# Antibody Fv mutants against a Comamonas helix-turn-helix protein

A lysine in a loop, just after two helical glutamates and just before a leucine, marked the site on this helix-turn-helix protein from Comamonas. The sequence shown may be one domain of the protein. The binder was an antibody Fv, numbered sequentially along each chain. All structures and binding outcomes here came from computational prediction, not from measurement.

Target sequence: MIETPFQKHSDTSRSAAEAIADVAHTFKAKVLDAIQKAGVHGMTDEECARQLLLDPNTQRPRRVKLVEEKLVVDSGQRRKTLGGRNAIVWVSAQFKGNA

Starting Fv: VH: EVQLQESGPSLVKPSQTLSLTCSVTGDTSDEAYWSWIRKFPGNKLEYMGYINIIGYTDYHPSLKSRISITRDTSKNQYYLQLNSVTTEDTATYYCASSGLTVWGAGTTVTVSS VL: DIVLTQSPATLSVTPGDSVSLSCRASQSVGRKLHWYQQKSHESPRLLIKYASELASGIPSRFSGSGSGTDFTLSINSVETEDFGMYFCQQDKPPIDTFGGGTKLEIK

Computed backbone of the complex, before any changes:
Amino acid sequence: MIETPFQKHSDTSRSAAEAIADVAHTFKAKVLDAIQKAGVHGMTDEECARQLLLDPNTQRPRRVKLVEEKLVVDSGQRRKTLGGRNAIVWVSAQFKGNA
Amino acid sequence: EVQLQESGPSLVKPSQTLSLTCSVTGDTSDEAYWSWIRKFPGNKLEYMGYINIIGYTDYHPSLKSRISITRDTSKNQYYLQLNSVTTEDTATYYCASSGLTVWGAGTTVTVSS
Amino acid sequence: DIVLTQSPATLSVTPGDSVSLSCRASQSVGRKLHWYQQKSHESPRLLIKYASELASGIPSRFSGSGSGTDFTLSINSVETEDFGMYFCQQDKPPIDTFGGGTKLEIK
Repeated sequence: MIETPFQKHSDTSRSAAEAIADVAHTFKAKVLDAIQKAGVHGMTDEECARQLLLDPNTQRPRRVKLVEEKLVVDSGQRRKTLGGRNAIVWVSAQFKGNA
Repeated sequence: EVQLQESGPSLVKPSQTLSLTCSVTGDTSDEAYWSWIRKFPGNKLEYMGYINIIGYTDYHPSLKSRISITRDTSKNQYYLQLNSVTTEDTATYYCASSGLTVWGAGTTVTVSS
Repeated sequence: DIVLTQSPATLSVTPGDSVSLSCRASQSVGRKLHWYQQKSHESPRLLIKYASELASGIPSRFSGSGSGTDFTLSINSVETEDFGMYFCQQDKPPIDTFGGGTKLEIK
């Protein structure tokens, strides 16, 4: 699913929307893929950002959107960040029952 | 812009299975999941569960033992089954788009002998 | 379950009045609180999402505020088409719940 909708009725408008959607889709798709591959172990936002070499301000909004879309869910597990705080461990929705 | 329409029987007997269909038309490219909600007599709303675009479902804990939400993506249809109904399942049933943004017209189901 | 308590149960007002409807959650839902309008014989309509974000196509006389456990829907200068039921809804996992509703009726 493309996270940014197409603008209808214009090739030029569609091309601009496609370019914006391609960039946003690439980051959101990378975040989803990383979380899916982490299986039942899942990922915190810090782990995901570090693995993908993404700034937290880039990674977190994509994970927020994936949660809104019901594709990524809170596993119920927590893991410590480098700063010592408990962070939510996120899993892809199909792994929720196994986490 | 999506449009949703519920369909199914208006009368179901106790102990039977209630089966409803949500038919979706319009542009679904921004939608990630579809929900079922019901409204009881007395204006109480209950979220029943959802199915997302990868087929994962999650249900209200009180319904888990008897609810099933399924889909046919080639028809853009989403299905609700509720087993072993009682008169307490009498309600208006709605399907809704992601974020409960757009709701269907609703279909009233009476469970009665 | 997170219980949402709406008050008052009924508001009787004259068009042109400004009103506030309350929704209180039994535990914090952060900003995951949304408002719906349902008129007689119609489906619910989303008004406000995430406590304060106006939904598409909703007039600016509607606004929302709050976070955590206390939330308010405000209607500045009620119009005749605004009469009906108003529900709050929260979507903090594991399960969405709805408030019992506030009826906005003409005096």

In the starting model, heavy A32 and Y33 in CDR-H1 lay against target E69, and heavy Y33 also met target K70. In CDR-H2, heavy Y50 rested on target K70, and heavy N52 hydrogen-bonded to that lysine's backbone. Heavy I53 and I54 covered target L71, while heavy Y56 reached the helical target residues A93 and Q94. Light Y50, in CDR-L2, hydrogen-bonded to target E68.

Each mutant was made from, and compared with, the best design up to that point, called the baseline.

## Heavy A32V/Y33E

Heavy A32V/Y33E came out far behind the starting baseline in the prediction. It had no reliable pose, so its contacts could not be read. The mutations enlarged one neighbor of target E69 and turned the other from a ring into an acid, which may have caused crowding, charge repulsion or both.

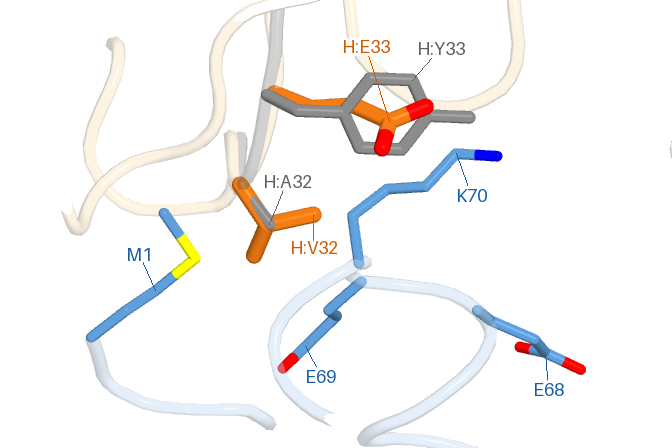
Heavy A32V/Y33E overlaid on the baseline pose near target E68, E69 and K70, with old side chains gray, new ones orange and target residues blue. The close-ups each come from a single predicted structure, whose polar contacts are dashed; the discussion ignores those that don't recur across predictions.

## Heavy Y33N/Y50T

Predicted binding was much weaker with heavy Y33N/Y50T, and the model could not place the Fv with confidence. Both tyrosines had lain against target K70. An aromatic face can cover the hydrocarbon stretch of a lysine, and two short polar side chains were probably poor substitutes.

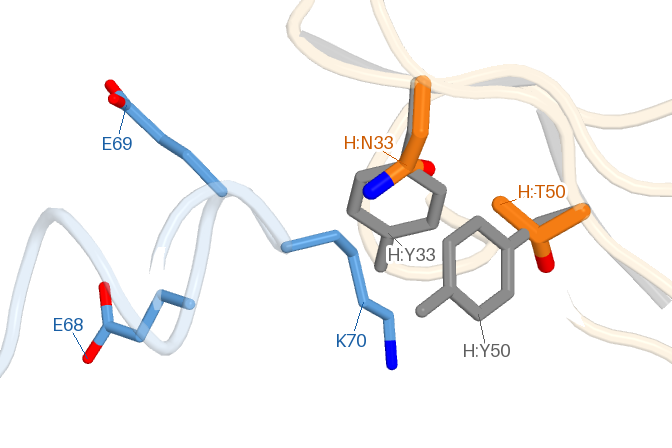
Heavy Y33N/Y50T overlaid on the baseline pose near target E68, E69 and K70.

## Heavy A32P/N52Y

Heavy A32P/N52Y was expected to be a far weaker binder. No dependable pose emerged. Proline restricts the backbone and may have distorted CDR-H1 beside target E69, while tyrosine replaced the compact amide that had bonded to the target K70 backbone. Either could have been responsible.

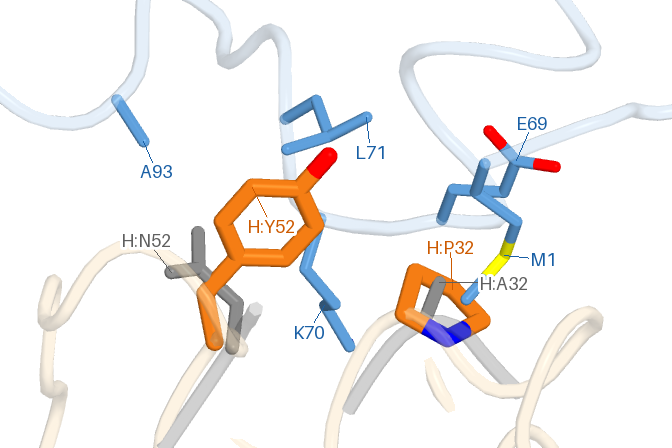
Heavy A32P/N52Y overlaid on the baseline pose near target E69, K70 and L71.

## Heavy D30T/A32Y

Heavy D30T/A32Y was predicted to weaken binding greatly, and its placement was uncertain. Heavy D30 had only grazed target M1, whereas heavy A32 had sat directly against target E69. A large ring in place of a methyl group seemed the likelier problem, though the mutations were not tested apart.

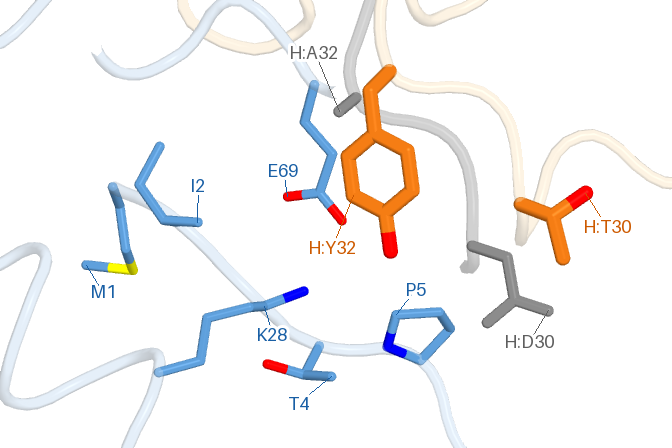
Heavy D30T/A32Y with target M1, I2, K28 and E69.

## Heavy Y50F/I54F

Heavy Y50F/I54F came out ahead in the prediction and became the baseline. Heavy F50 stayed on target K70 without the hydroxyl. At heavy 54, isoleucine had met only target L71, but phenylalanine reached target L32, Q36, L71 and Q94. Heavy A32 also gained contact with target L71. The flat, nonpolar ring bridging two leucines and two glutamines was a plausible source of the gain, although it arrived together with heavy Y50F.

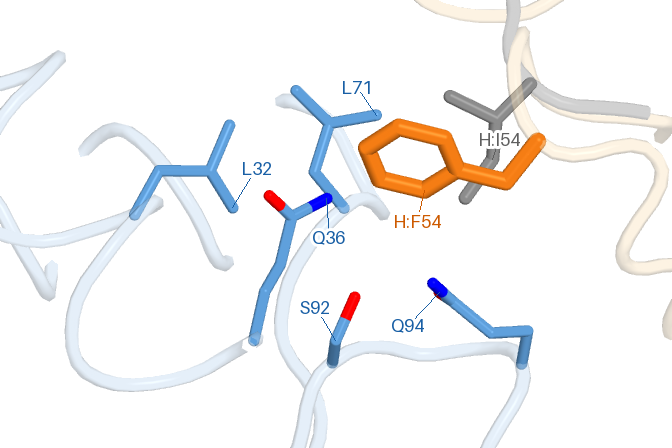
Heavy I54F among target L32, Q36, L71, S92 and Q94.

## Heavy A32I/I53M

With heavy A32I/I53M, predicted binding was far weaker than for the new baseline. The Fv had no trustworthy pose. Heavy A32 had touched target E69 and L71, and heavy I53 had shared that leucine. Both replacements were hydrophobic, so the difficulty may have been one of size or shape.

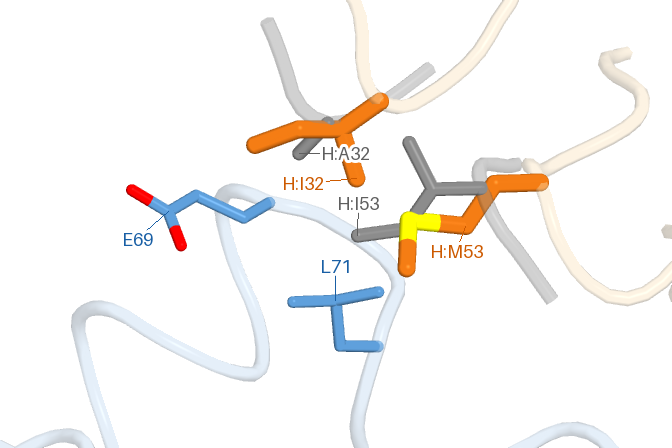
Heavy A32I/I53M beside target E69 and L71.

## Heavy F50L/F54W

Heavy F50L/F54W fell far behind in the prediction. Heavy L50 still met target K70, and heavy W54 kept target L32, L71 and Q94 but lost Q36. Neighboring contacts also went: heavy A32 and N52 no longer rested on target L71, and heavy Y56 left target Q94. The larger indole may have pushed the loops out of place, or leucine may have supported the lysine less well than a ring.

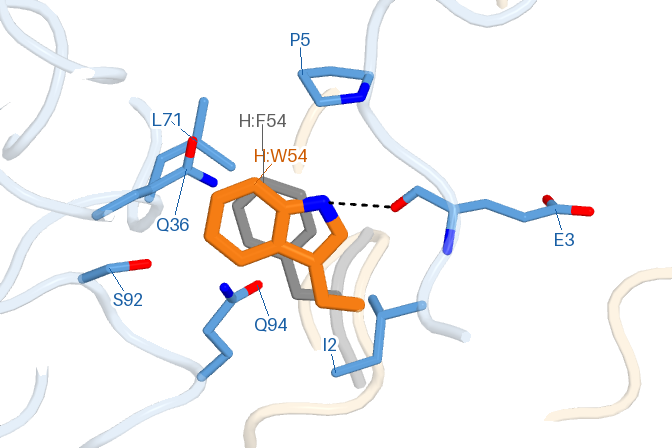
Heavy F54W near target Q36, L71 and Q94, with the baseline binder overlaid on the new pose.

## Heavy F50Y, light Y50A

Heavy F50Y with light Y50A left predicted binding about the same, and the baseline was retained. The restored heavy tyrosine lay on target K70 as phenylalanine had. Light Y50 had both touched and hydrogen-bonded to target E68, while alanine made no lasting contact. Unless the two mutations offset each other, neither the heavy hydroxyl nor the bond to target E68 mattered much.

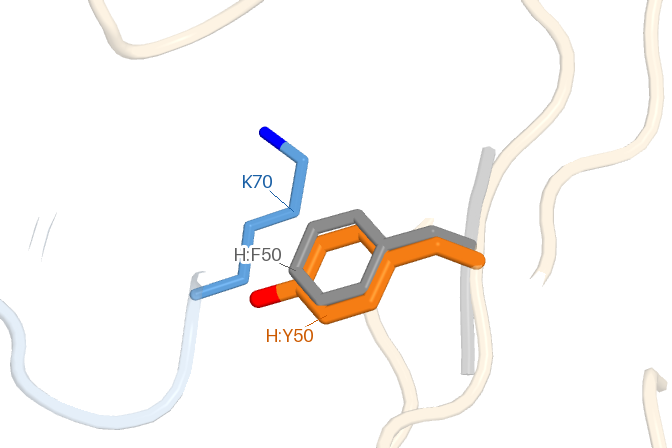
Heavy F50Y beside target K70.

## Heavy Y33F, light D96E

Heavy Y33F with light D96E came out roughly level in the prediction and was not carried forward. Heavy F33 kept the contacts with target E69 and K70, suggesting that the hydroxyl was dispensable. In CDR-L3, light D96 had only brushed target K70, whereas the longer glutamate formed a salt bridge with it. The pose also shifted, and the added charge pair brought no evident net gain.

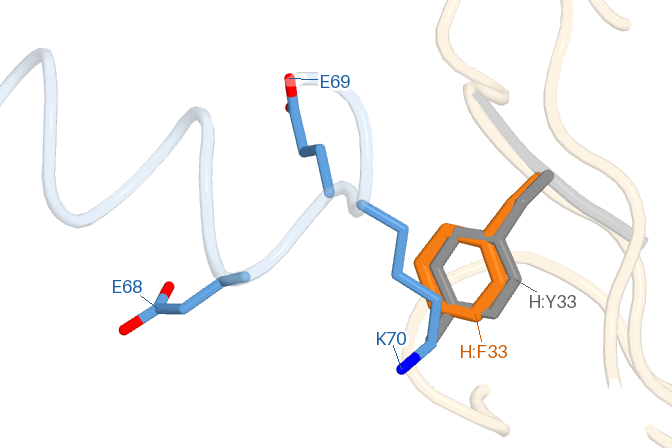
Heavy Y33F beside target E68, E69 and K70.

## Heavy F54T/Y56N

Heavy F54T/Y56N was expected to be a weaker binder than the baseline. Heavy N56 still reached target A93 and Q94, but heavy T54 held none of the ring's contacts. Heavy A32 and N52 also came away from target L71. Threonine was probably too short and polar to cover the patch around that leucine.

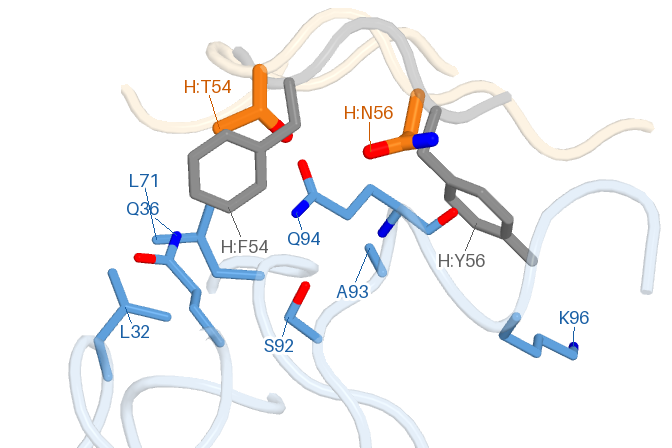
Heavy F54T/Y56N with target L32, Q36, L71, A93 and Q94.

## Heavy Y33D/Y56F

Heavy Y33D/Y56F was predicted to weaken binding sharply. The model settled on no convincing pose. Heavy Y56F removed just a hydroxyl near target A93 and Q94, while heavy Y33D stripped a ring from target K70 and put an acid by target E69. The latter was the stronger suspect, given the earlier results with glutamate and asparagine there.

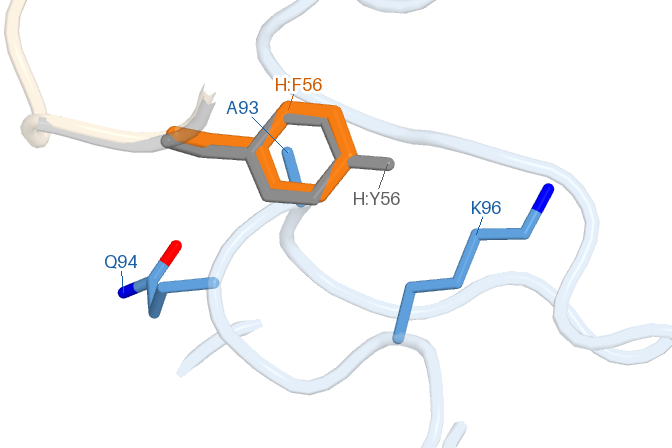
Heavy Y56F overlaid on the baseline pose near target A93, Q94 and K96.

## Heavy F50Y/F54L

Predicted binding was weaker for heavy F50Y/F54L. Heavy Y50 stayed on target K70, but heavy L54 reached only target L71, much like the original isoleucine. Heavy A32 and I53 lost their contacts with that leucine. A new hydrogen bond from heavy Y56 to target Q94 and a contact between heavy D58 and target K96 did not make up the difference. Since heavy F50Y had appeared in a neutral mutant, losing the ring at heavy 54 was the likelier cause.

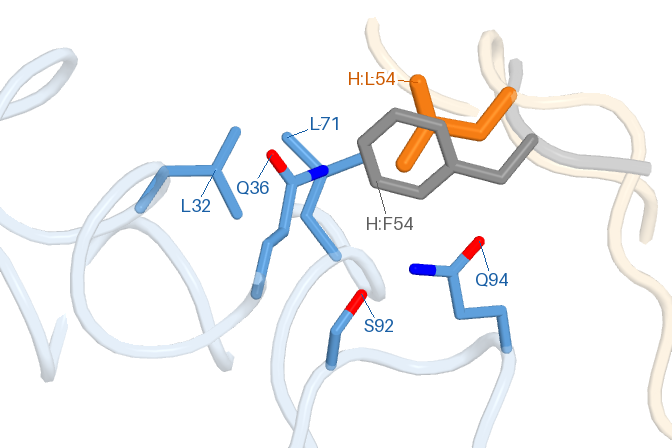
Heavy F54L among target L32, Q36, L71, S92 and Q94.

## Heavy Y56V, light Y50H

Heavy Y56V with light Y50H was predicted to strengthen binding, and this mutant became the baseline. The compact heavy V56 kept the tyrosine's contacts with target A93 and Q94. Light H50 only skimmed target E68, giving up the earlier hydrogen bond. These contacts did not explain the improvement, and neither mutation could be credited alone.

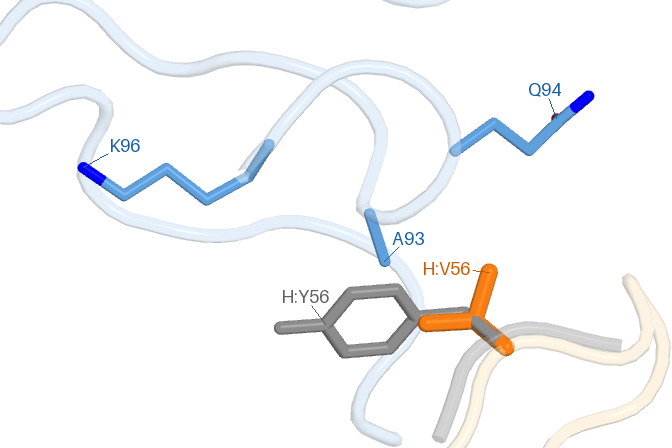
Heavy Y56V beside target A93, Q94 and K96.

## Heavy V56I, light K32R

Heavy V56I with light K32R came out behind that baseline in the prediction. Heavy I56 still met target A93 and Q94. In CDR-L1, light K32 had grazed target E68, and arginine grazed both target V67 and E68. Heavy D58 gained a salt bridge to target K96, and light H50 a hydrogen bond to target E68. The contacts gave no clear reason for the decline, but extra polar bonds did not guarantee a better prediction.

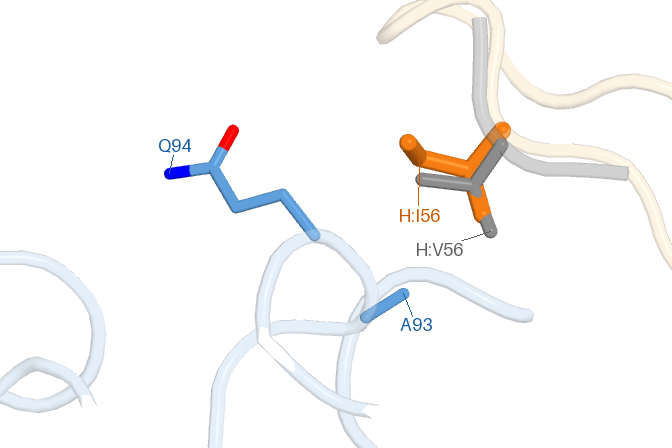
Heavy V56I beside target A93 and Q94.

## Heavy F54H, light H50R

The mutant with heavy F54H and light H50R was expected to be a weaker binder. Heavy H54 traded the phenylalanine's broad nonpolar contact for a hydrogen bond to target Q36. Light R50 formed a salt bridge with target E68 but also came close to the positively charged target K65. Both the uncovered leucines and the charge repulsion may have contributed.

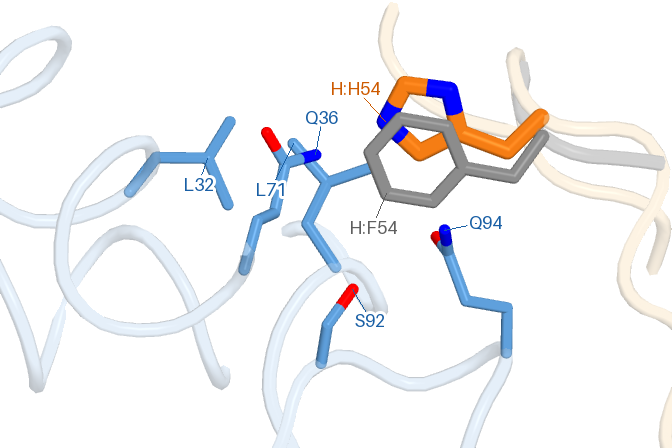
Heavy F54H among target L32, Q36, L71, S92 and Q94.

## Heavy F50E/N52L

Heavy F50E/N52L made predicted binding much weaker, and no credible pose was found. Glutamate could in principle have paired with target K70, but it replaced the ring that had lain against it. Leucine could not supply the side-chain hydrogen bond that heavy N52 had made to the same residue's backbone.

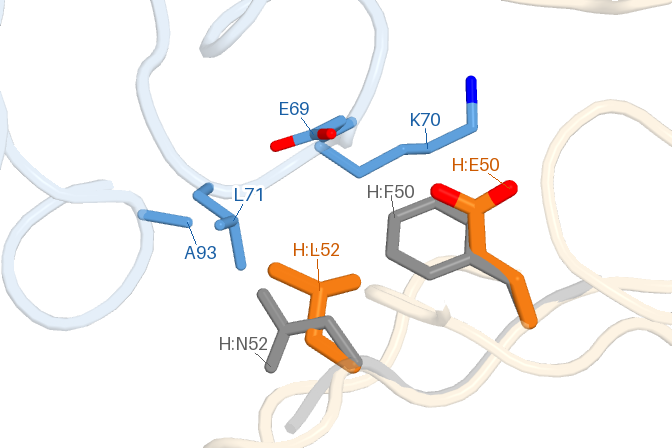
Heavy F50E/N52L overlaid on the baseline pose near target E69, K70 and L71.

## Heavy Y50F/I54F/Y56V, light Y50H

The best design overall carried heavy Y50F/I54F/Y56V and light Y50H. It came out far ahead of the starting Fv in the prediction, with a confidently modelled interface.

Final Fv: VH: EVQLQESGPSLVKPSQTLSLTCSVTGDTSDEAYWSWIRKFPGNKLEYMGFINIFGVTDYHPSLKSRISITRDTSKNQYYLQLNSVTTEDTATYYCASSGLTVWGAGTTVTVSS VL: DIVLTQSPATLSVTPGDSVSLSCRASQSVGRKLHWYQQKSHESPRLLIKHASELASGIPSRFSGSGSGTDFTLSINSVETEDFGMYFCQQDKPPIDTFGGGTKLEIK

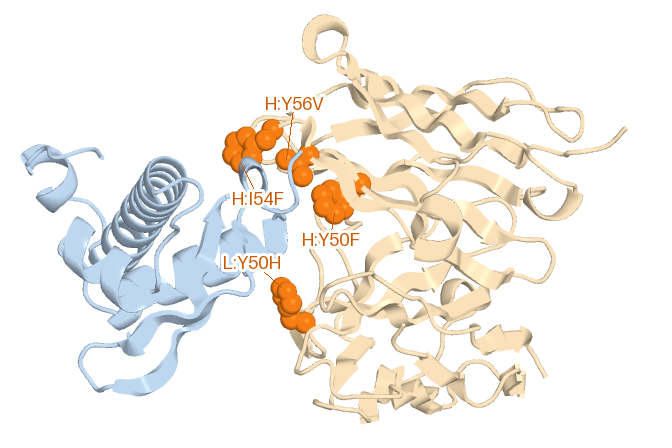
The whole final complex, with the target pale blue, the binder pale orange and side chains that differ from the start as orange spheres.

## What the predictions favored

The predictions favored an interface built by the heavy chain around target K70 and L71, though paired mutations made each positional preference an inference. Target K70 was best served by tyrosine or phenylalanine at heavy 33 and 50, with heavy N52 bonding to its backbone. Target L71 was covered by a small heavy A32, by heavy N52 and I53, and by heavy F54, which also spanned target L32, Q36 and Q94. Mutants with smaller, larger or more polar residues at heavy 54 all trailed phenylalanine. Valine sufficed at heavy 56 against target A93 and Q94, and the light chain appeared to need no hydrogen bond to target E68.

The predictions argued against enlarging heavy A32, placing acids or short polar residues at heavy 33 or 50, and replacing heavy N52. No mutant that added a salt bridge came out ahead, so well-fitted nonpolar contact was favored over extra charge pairs.